Student: One histidine at this site on the bacterial regulator NsrR meets a phenylalanine, an aspartate and a tyrosine from a 94-residue minibinder.

The target, NsrR: MNLTRFSDYSLRILLYVALQPDNELSNIESISRVYRISNHHLVKVVHELGKLGYLKTVRGRSGGIRLAKPPEEICIGEVIRHTEDNWNLVECFDEENGFCILNPVCRLKGVFSEALRAYLEVLDKYTLADLIVNRQALQKQFELPLS

The starting binder: HLTREQKLAVLAFLRENRDELSREFLEALERLGSTMDGRFAMADALAAKLGERFSPDIVDAVIRKFYAFLDELPSITGRVFPNFVDPFEADARQ

The predicted pose of the binder on its target:
Amino acid sequence: MNLTRFSDYSLRILLYVALQPDNELSNIESISRVYRISNHHLVKVVHELGKLGYLKTVRGRSGGIRLAKPPEEICIGEVIRHTEDNWNLVECFDEENGFCILNPVCRLKGVFSEALRAYLEVLDKYTLADLIVNRQALQKQFELPLS
Amino acid sequence: HLTREQKLAVLAFLRENRDELSREFLEALERLGSTMDGRFAMADALAAKLGERFSPDIVDAVIRKFYAFLDELPSITGRVFPNFVDPFEADARQ
């Protein structure tokens, strides 16, 4: 089970932007360099995160990207739900009838449903703010100014 | 920004490869659907083909226009990838 590239890129961008010193904006070229993700993918992801209300683009010479709301208001479980495209862990979550023989008595679907619920419940416990509590150590990894 | 000459060169290249690109695009659209990762895959394929002749800067500019084009087509860009997917809320449509 893997997160989508969209979820992965989204979380990476949010983390980088949240670690900027107060009132400083991020630029896509810096994010592209740090994560080795192409500029055109990052531009697209930033645009989508703007539509979702997580990022704001500031135009102009001093422009860039900032969080659209405080990191303590950005729930990780919510971000993942916005950026994942489906949760069909097994074929029987799909309405195609690949498990018809076992369906009336099959407990396997219920077991994976319970596991998925626990996965999302854990993610729902964390905000972006919780991920940056060691801000200075993270800023050094990104070669960002300490704040 | 692409210059006028760069735009004409890209259009000529796309015209030379029209049949291959059209087939690949339609197959990817039908197979990968309208998910964000599917669009990444289509963009990767287009970027690889353009990279045969054009610099990375030109390729990036063309791919950004490609994403904008996909956003404007109702059959492709009607936000078909979900804005909110919760497996335990049956009517969580947005």

Tutor: Nothing here is measured; all structures and effects on binding are computed predictions.

Student: In the first trial, does T35Y with F40D improve recognition of the target?

Tutor: No, predicted recognition worsens sharply, and no reliable complex emerges. Binder loop residue Thr35 rests on target Asp85, while Phe40, in helix 2, nestles among target Arg5, Phe6, Tyr9, His41 and Val45. A carboxylate probably suits that largely aromatic pocket poorly, though either edit could be responsible.

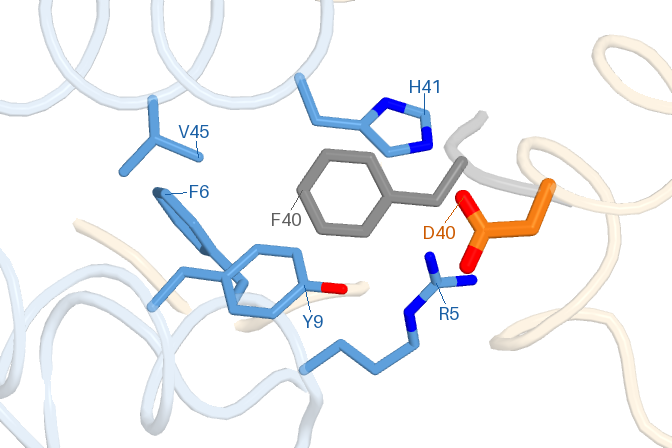
F40D beside target Arg5, Phe6, Tyr9, His41 and Val45, with the old side chain gray, the new orange and target residues blue. In every panel, a dashed line is a polar contact in that particular model; a bond that most other predictions lack is treated as absent in the text.

Student: Is the variant with T35K and F88Q going to bind worse?

Tutor: Yes, far worse, by prediction. Binder Phe88, in helix 4, lies against target Ser113, Leu116, Arg117 and Leu120, but the variant's placement is uncertain. Glutamine may suit those leucines less, or lysine may disturb the binder's loop.

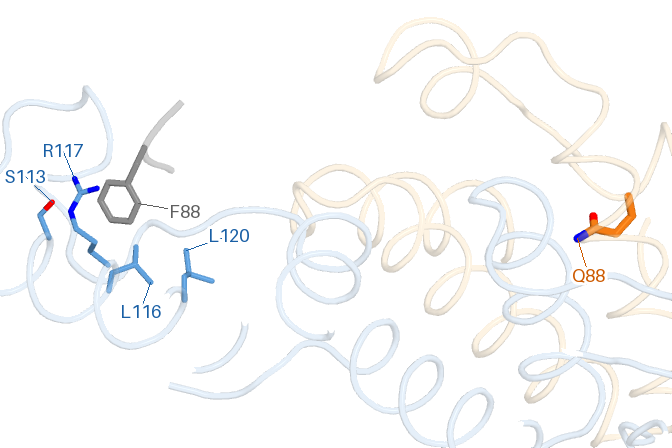
F88Q with target Ser113, Leu116, Arg117 and Leu120.

Student: What happens to affinity with R79Q?

Tutor: Predicted affinity holds steady. Neither side chain at this binder loop position keeps contact with the target, which may explain the indifference. The start remains the running best.

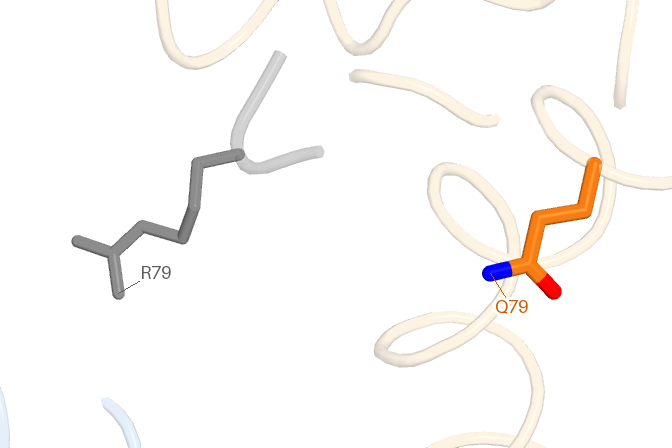
R79Q, with no target residue close enough to draw.

Student: Claim: M36A binds better than the running best. Agree or disagree?

Tutor: Disagree; it is predicted to bind far worse. Binder Met36, in helix 2, fits against target Phe6, Lys44 and Glu48. Alanine yields no dependable fit, probably because a methyl group cannot fill the space of a long, flexible side chain.

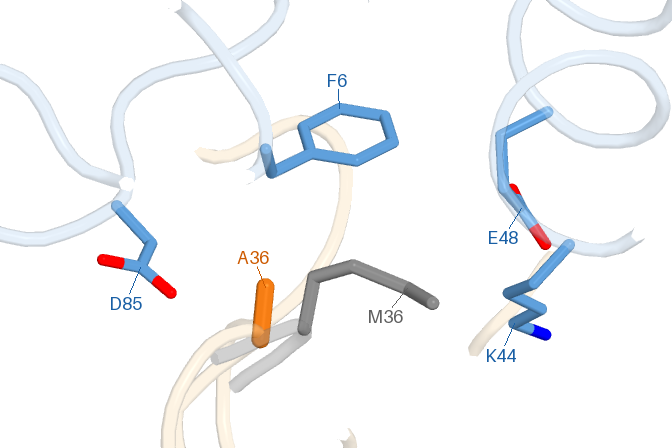
M36A with target Phe6, Lys44, Glu48 and Asp85.

Student: Does M36D with D44Y improve recognition?

Tutor: No, modelled recognition is far poorer, with docking unresolved. Besides removing methionine, this replaces binder Asp44 in helix 2, which forms a salt bridge with target Arg5 and a hydrogen bond with target His41. Tyrosine cannot supply that charge, but either loss might suffice.

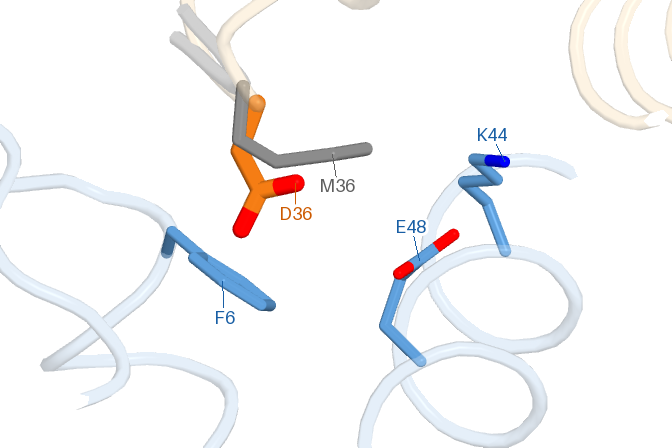
M36D with target Phe6, Lys44 and Glu48.

Student: Will I63F with F81N bind worse?

Tutor: Yes, much worse in the prediction, which cannot place the binder securely. Binder Ile63, in helix 3, leans on target His40, whereas Phe81, in helix 4, only grazes target Glu48. A bulky ring might crowd the histidine, though the edits are not separated.

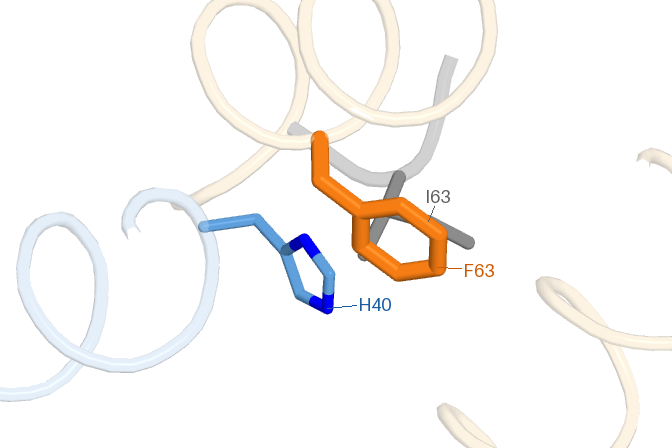
I63F with target His40.

Student: How does affinity respond to D37I?

Tutor: Computed affinity falls steeply. Binder Asp37, in helix 2, touches target Thr4 and Arg5 and hydrogen-bonds to the backbone of target Arg5 and Phe6. Isoleucine's side chain cannot accept hydrogen bonds, a likely reason no convincing complex appears.

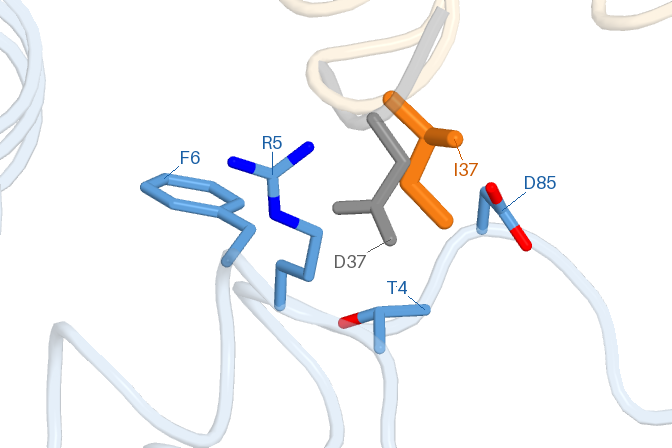
D37I with target Thr4, Arg5, Phe6 and Asp85.

Student: Claim: F84A is a better binder. Agreed?

Tutor: No, it is predicted to be about equal, so it is not kept. Binder Phe84, in helix 4, contacts target Arg81 and His82. Alanine retains only the histidine contact, suggesting the ring adds little.

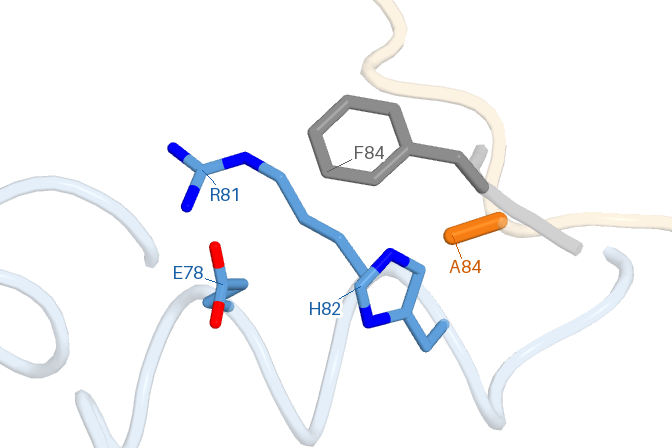
F84A with target Glu78, Arg81 and His82.

Student: Does I63G confer improved recognition?

Tutor: Yes, predicted recognition improves, making this the running best. Glycine only brushes target His40, where isoleucine pressed against it. However, binder Asp60 gains a hydrogen bond to that histidine's backbone, and binder Tyr67 gains packing against target His41. Removing bulk may let helix 3 settle closer.

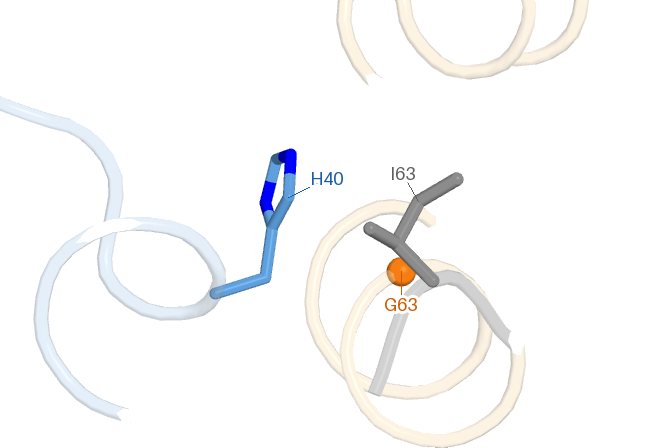
I63G with target His40.

Student: With I63G carried forward, will adding M36L and D60S weaken binding?

Tutor: Yes, expected binding is far weaker, and the arrangement uncertain. Binder Asp60, in helix 3, lies against target Asn39 and hydrogen-bonds to both backbone and side chain of target His40. Serine may be too short for that, while branched leucine may fit the methionine's space poorly.

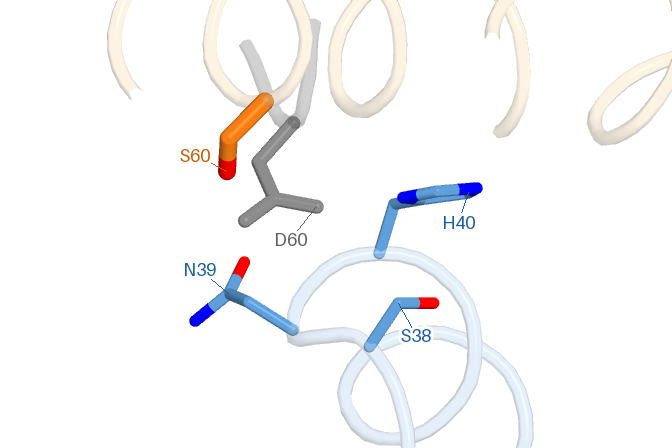
D60S with target Ser38, Asn39 and His40.

Student: What happens to affinity with Y67D and N83T?

Tutor: Predicted affinity drops sharply, leaving no trustworthy complex. Binder Tyr67, in helix 3, spans target His40, His41 and Lys44 and hydrogen-bonds to His41. Binder Asn83, in helix 4, has no lasting contact in the running best, so losing the ring seems the likelier cause.

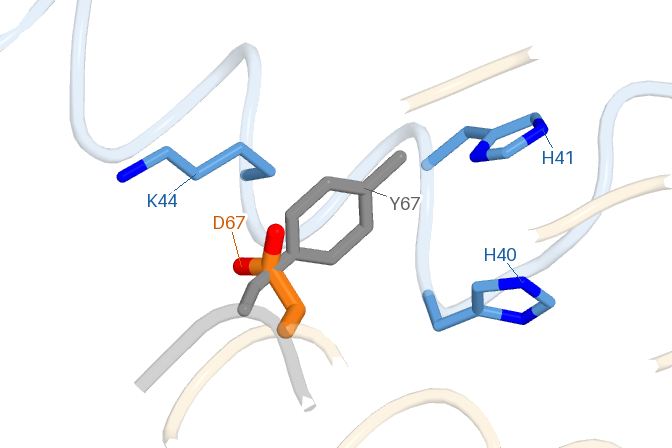
Y67D with target His40, His41 and Lys44.

Student: Claim: D60N with Y67F beats the running best. Agree or disagree?

Tutor: Disagree; modelled binding is far worse, with no settled orientation. Both edits roughly preserve shape, but asparagine removes the charge beside target His40, and phenylalanine lacks the hydroxyl for bonding to target His41. Polar chemistry seems to matter at one or both positions.

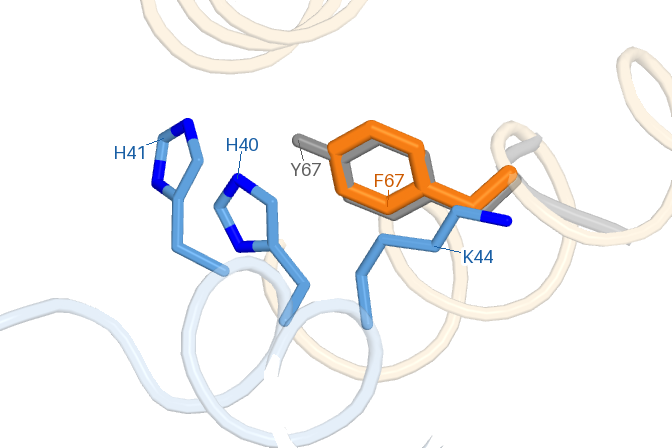
Y67F with target His40, His41 and Lys44.

Student: Does D60L alone improve recognition?

Tutor: No, predicted recognition deteriorates greatly, and the binder's position becomes doubtful. Leucine resembles aspartate in shape but cannot make its hydrogen bonds to target His40, suggesting that this spot needs a polar partner.

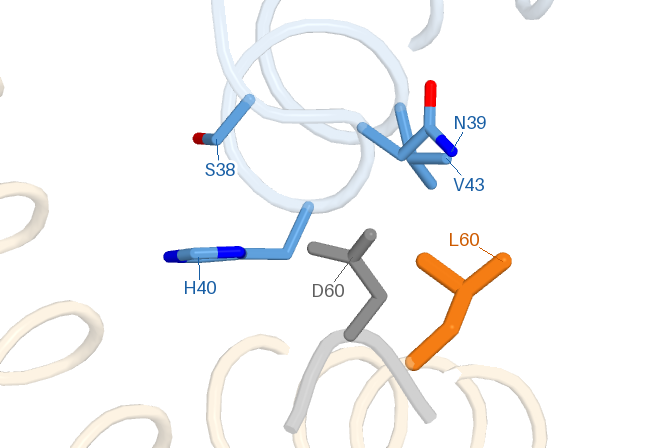
D60L with target Ser38, Asn39, His40 and Val43.

Student: Is F40N going to bind worse?

Tutor: Yes, far worse, as computed, without a credible fit. Small, polar asparagine probably cannot replace the binder's ring against target Phe6, Tyr9 and Val45. Here the position suffers even without an added charge or a second edit.

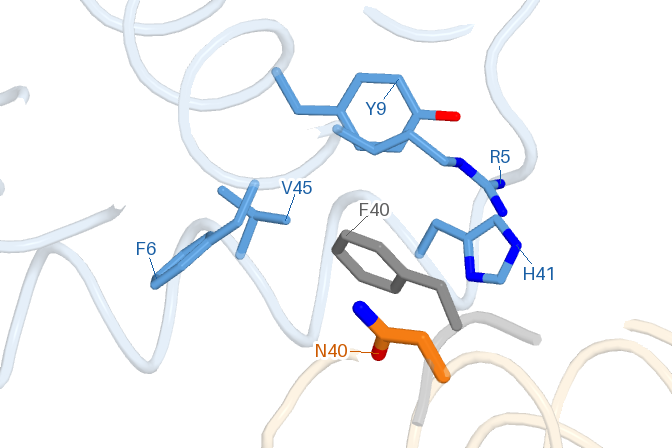
F40N with target Arg5, Phe6, Tyr9, His41 and Val45.

Student: What happens to affinity when P82D and D86E are introduced?

Tutor: Predicted affinity rises greatly, and both join the running best. In helix 4, binder Pro82 skims target Asp85, and binder Asp86 forms a salt bridge with target Arg81. Neither replacement keeps a steady contact. The binder shifts, its Pro87 leaving target Leu120 and its Phe88 leaving target Leu116 and Arg117. These losses do not explain the gain, and neither edit can be credited alone.

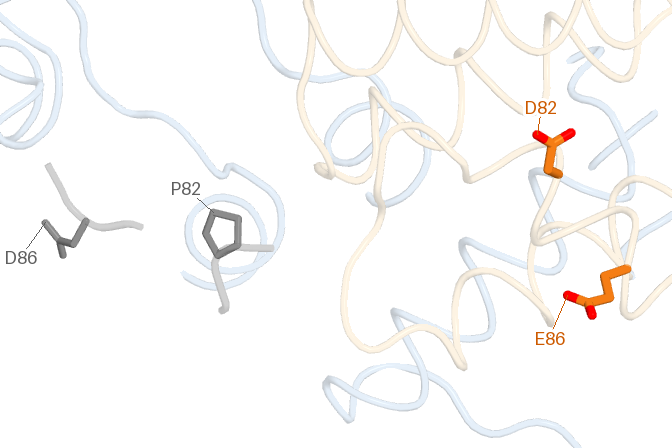
D86E and P82D, with no target residue near enough to draw.

Student: Claim: adding M36R and D71N makes a better binder. Agreed?

Tutor: No, predicted binding is far worse and the geometry unreliable. Binder Asp71, in helix 3, forms a salt bridge with target Lys44, albeit near target Glu48's like charge. Asparagine gives up that bridge, while arginine replaces methionine with a positive charge near the same lysine. Either could hurt.

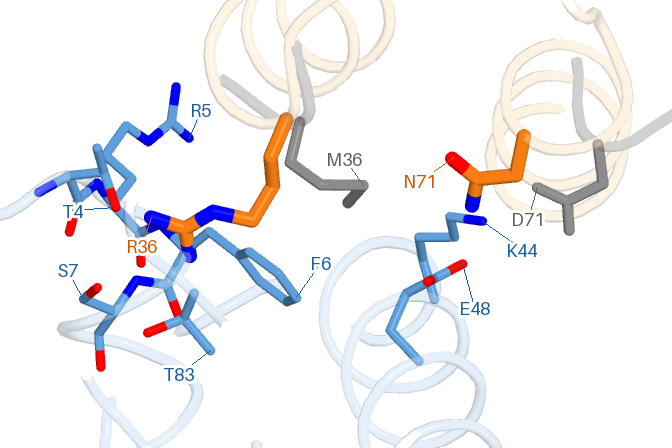
M36R and D71N with target residues including Phe6, Lys44 and Glu48.

Student: Does T35S improve recognition?

Tutor: No; modelled recognition is essentially unaffected, so threonine stays. Lacking its methyl group, serine makes only glancing contact with target Asp85, suggesting that this bit of loop packing contributes little.

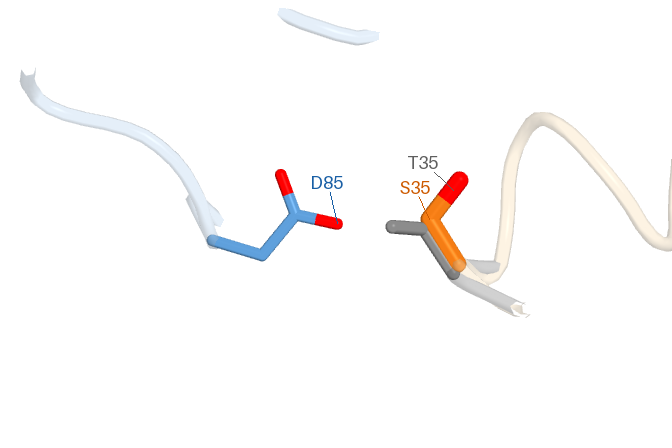
T35S with target Asp85.

Student: Will D60L with Y67L bind worse?

Tutor: Yes, it is expected to bind far worse, with no clear docking. Leucines cannot reproduce the binder's hydrogen bonds to target His40 and His41. Since D60L alone is already very damaging, the effect of Y67L remains unknown.

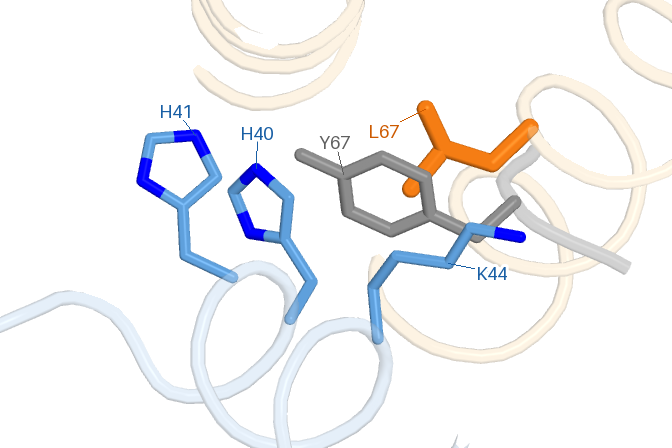
Y67L with target His40, His41 and Lys44.

Student: Which design is best overall?

Tutor: The one carrying I63G, P82D and D86E, predicted to bind far better than the start, with a confidently modelled interface.

Its sequence: HLTREQKLAVLAFLRENRDELSREFLEALERLGSTMDGRFAMADALAAKLGERFSPDIVDAVGRKFYAFLDELPSITGRVFDNFVEPFEADARQ

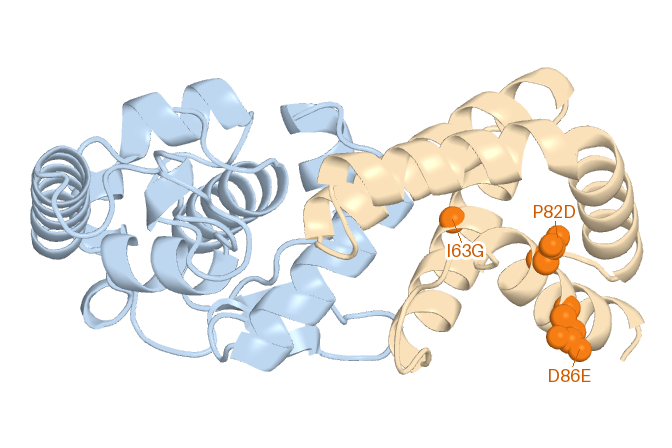
The final complex, with the target pale blue, the binder pale orange and side chains that differ from the start as orange spheres.

Student: So what does this target want from a binder?

Tutor: The predictions favor an interface carried by binder helices 2 and 3. Single edits support long, nonpolar Met36 and aromatic Phe40 around target Phe6, with Asp37 bonding to the target's backbone and Asp60 to target His40. Binder Asp44, Tyr67 and Asp71 complement target Arg5, His41 and Lys44, though their evidence comes only from paired edits.

They also favor glycine over isoleucine at binder position 63, and Asp82 with Glu86 in helix 4, which ends up without steady target contacts. They argue against shrinking Met36, making Phe40 small and polar, or trading the hydrogen-bonding aspartates for hydrophobic side chains.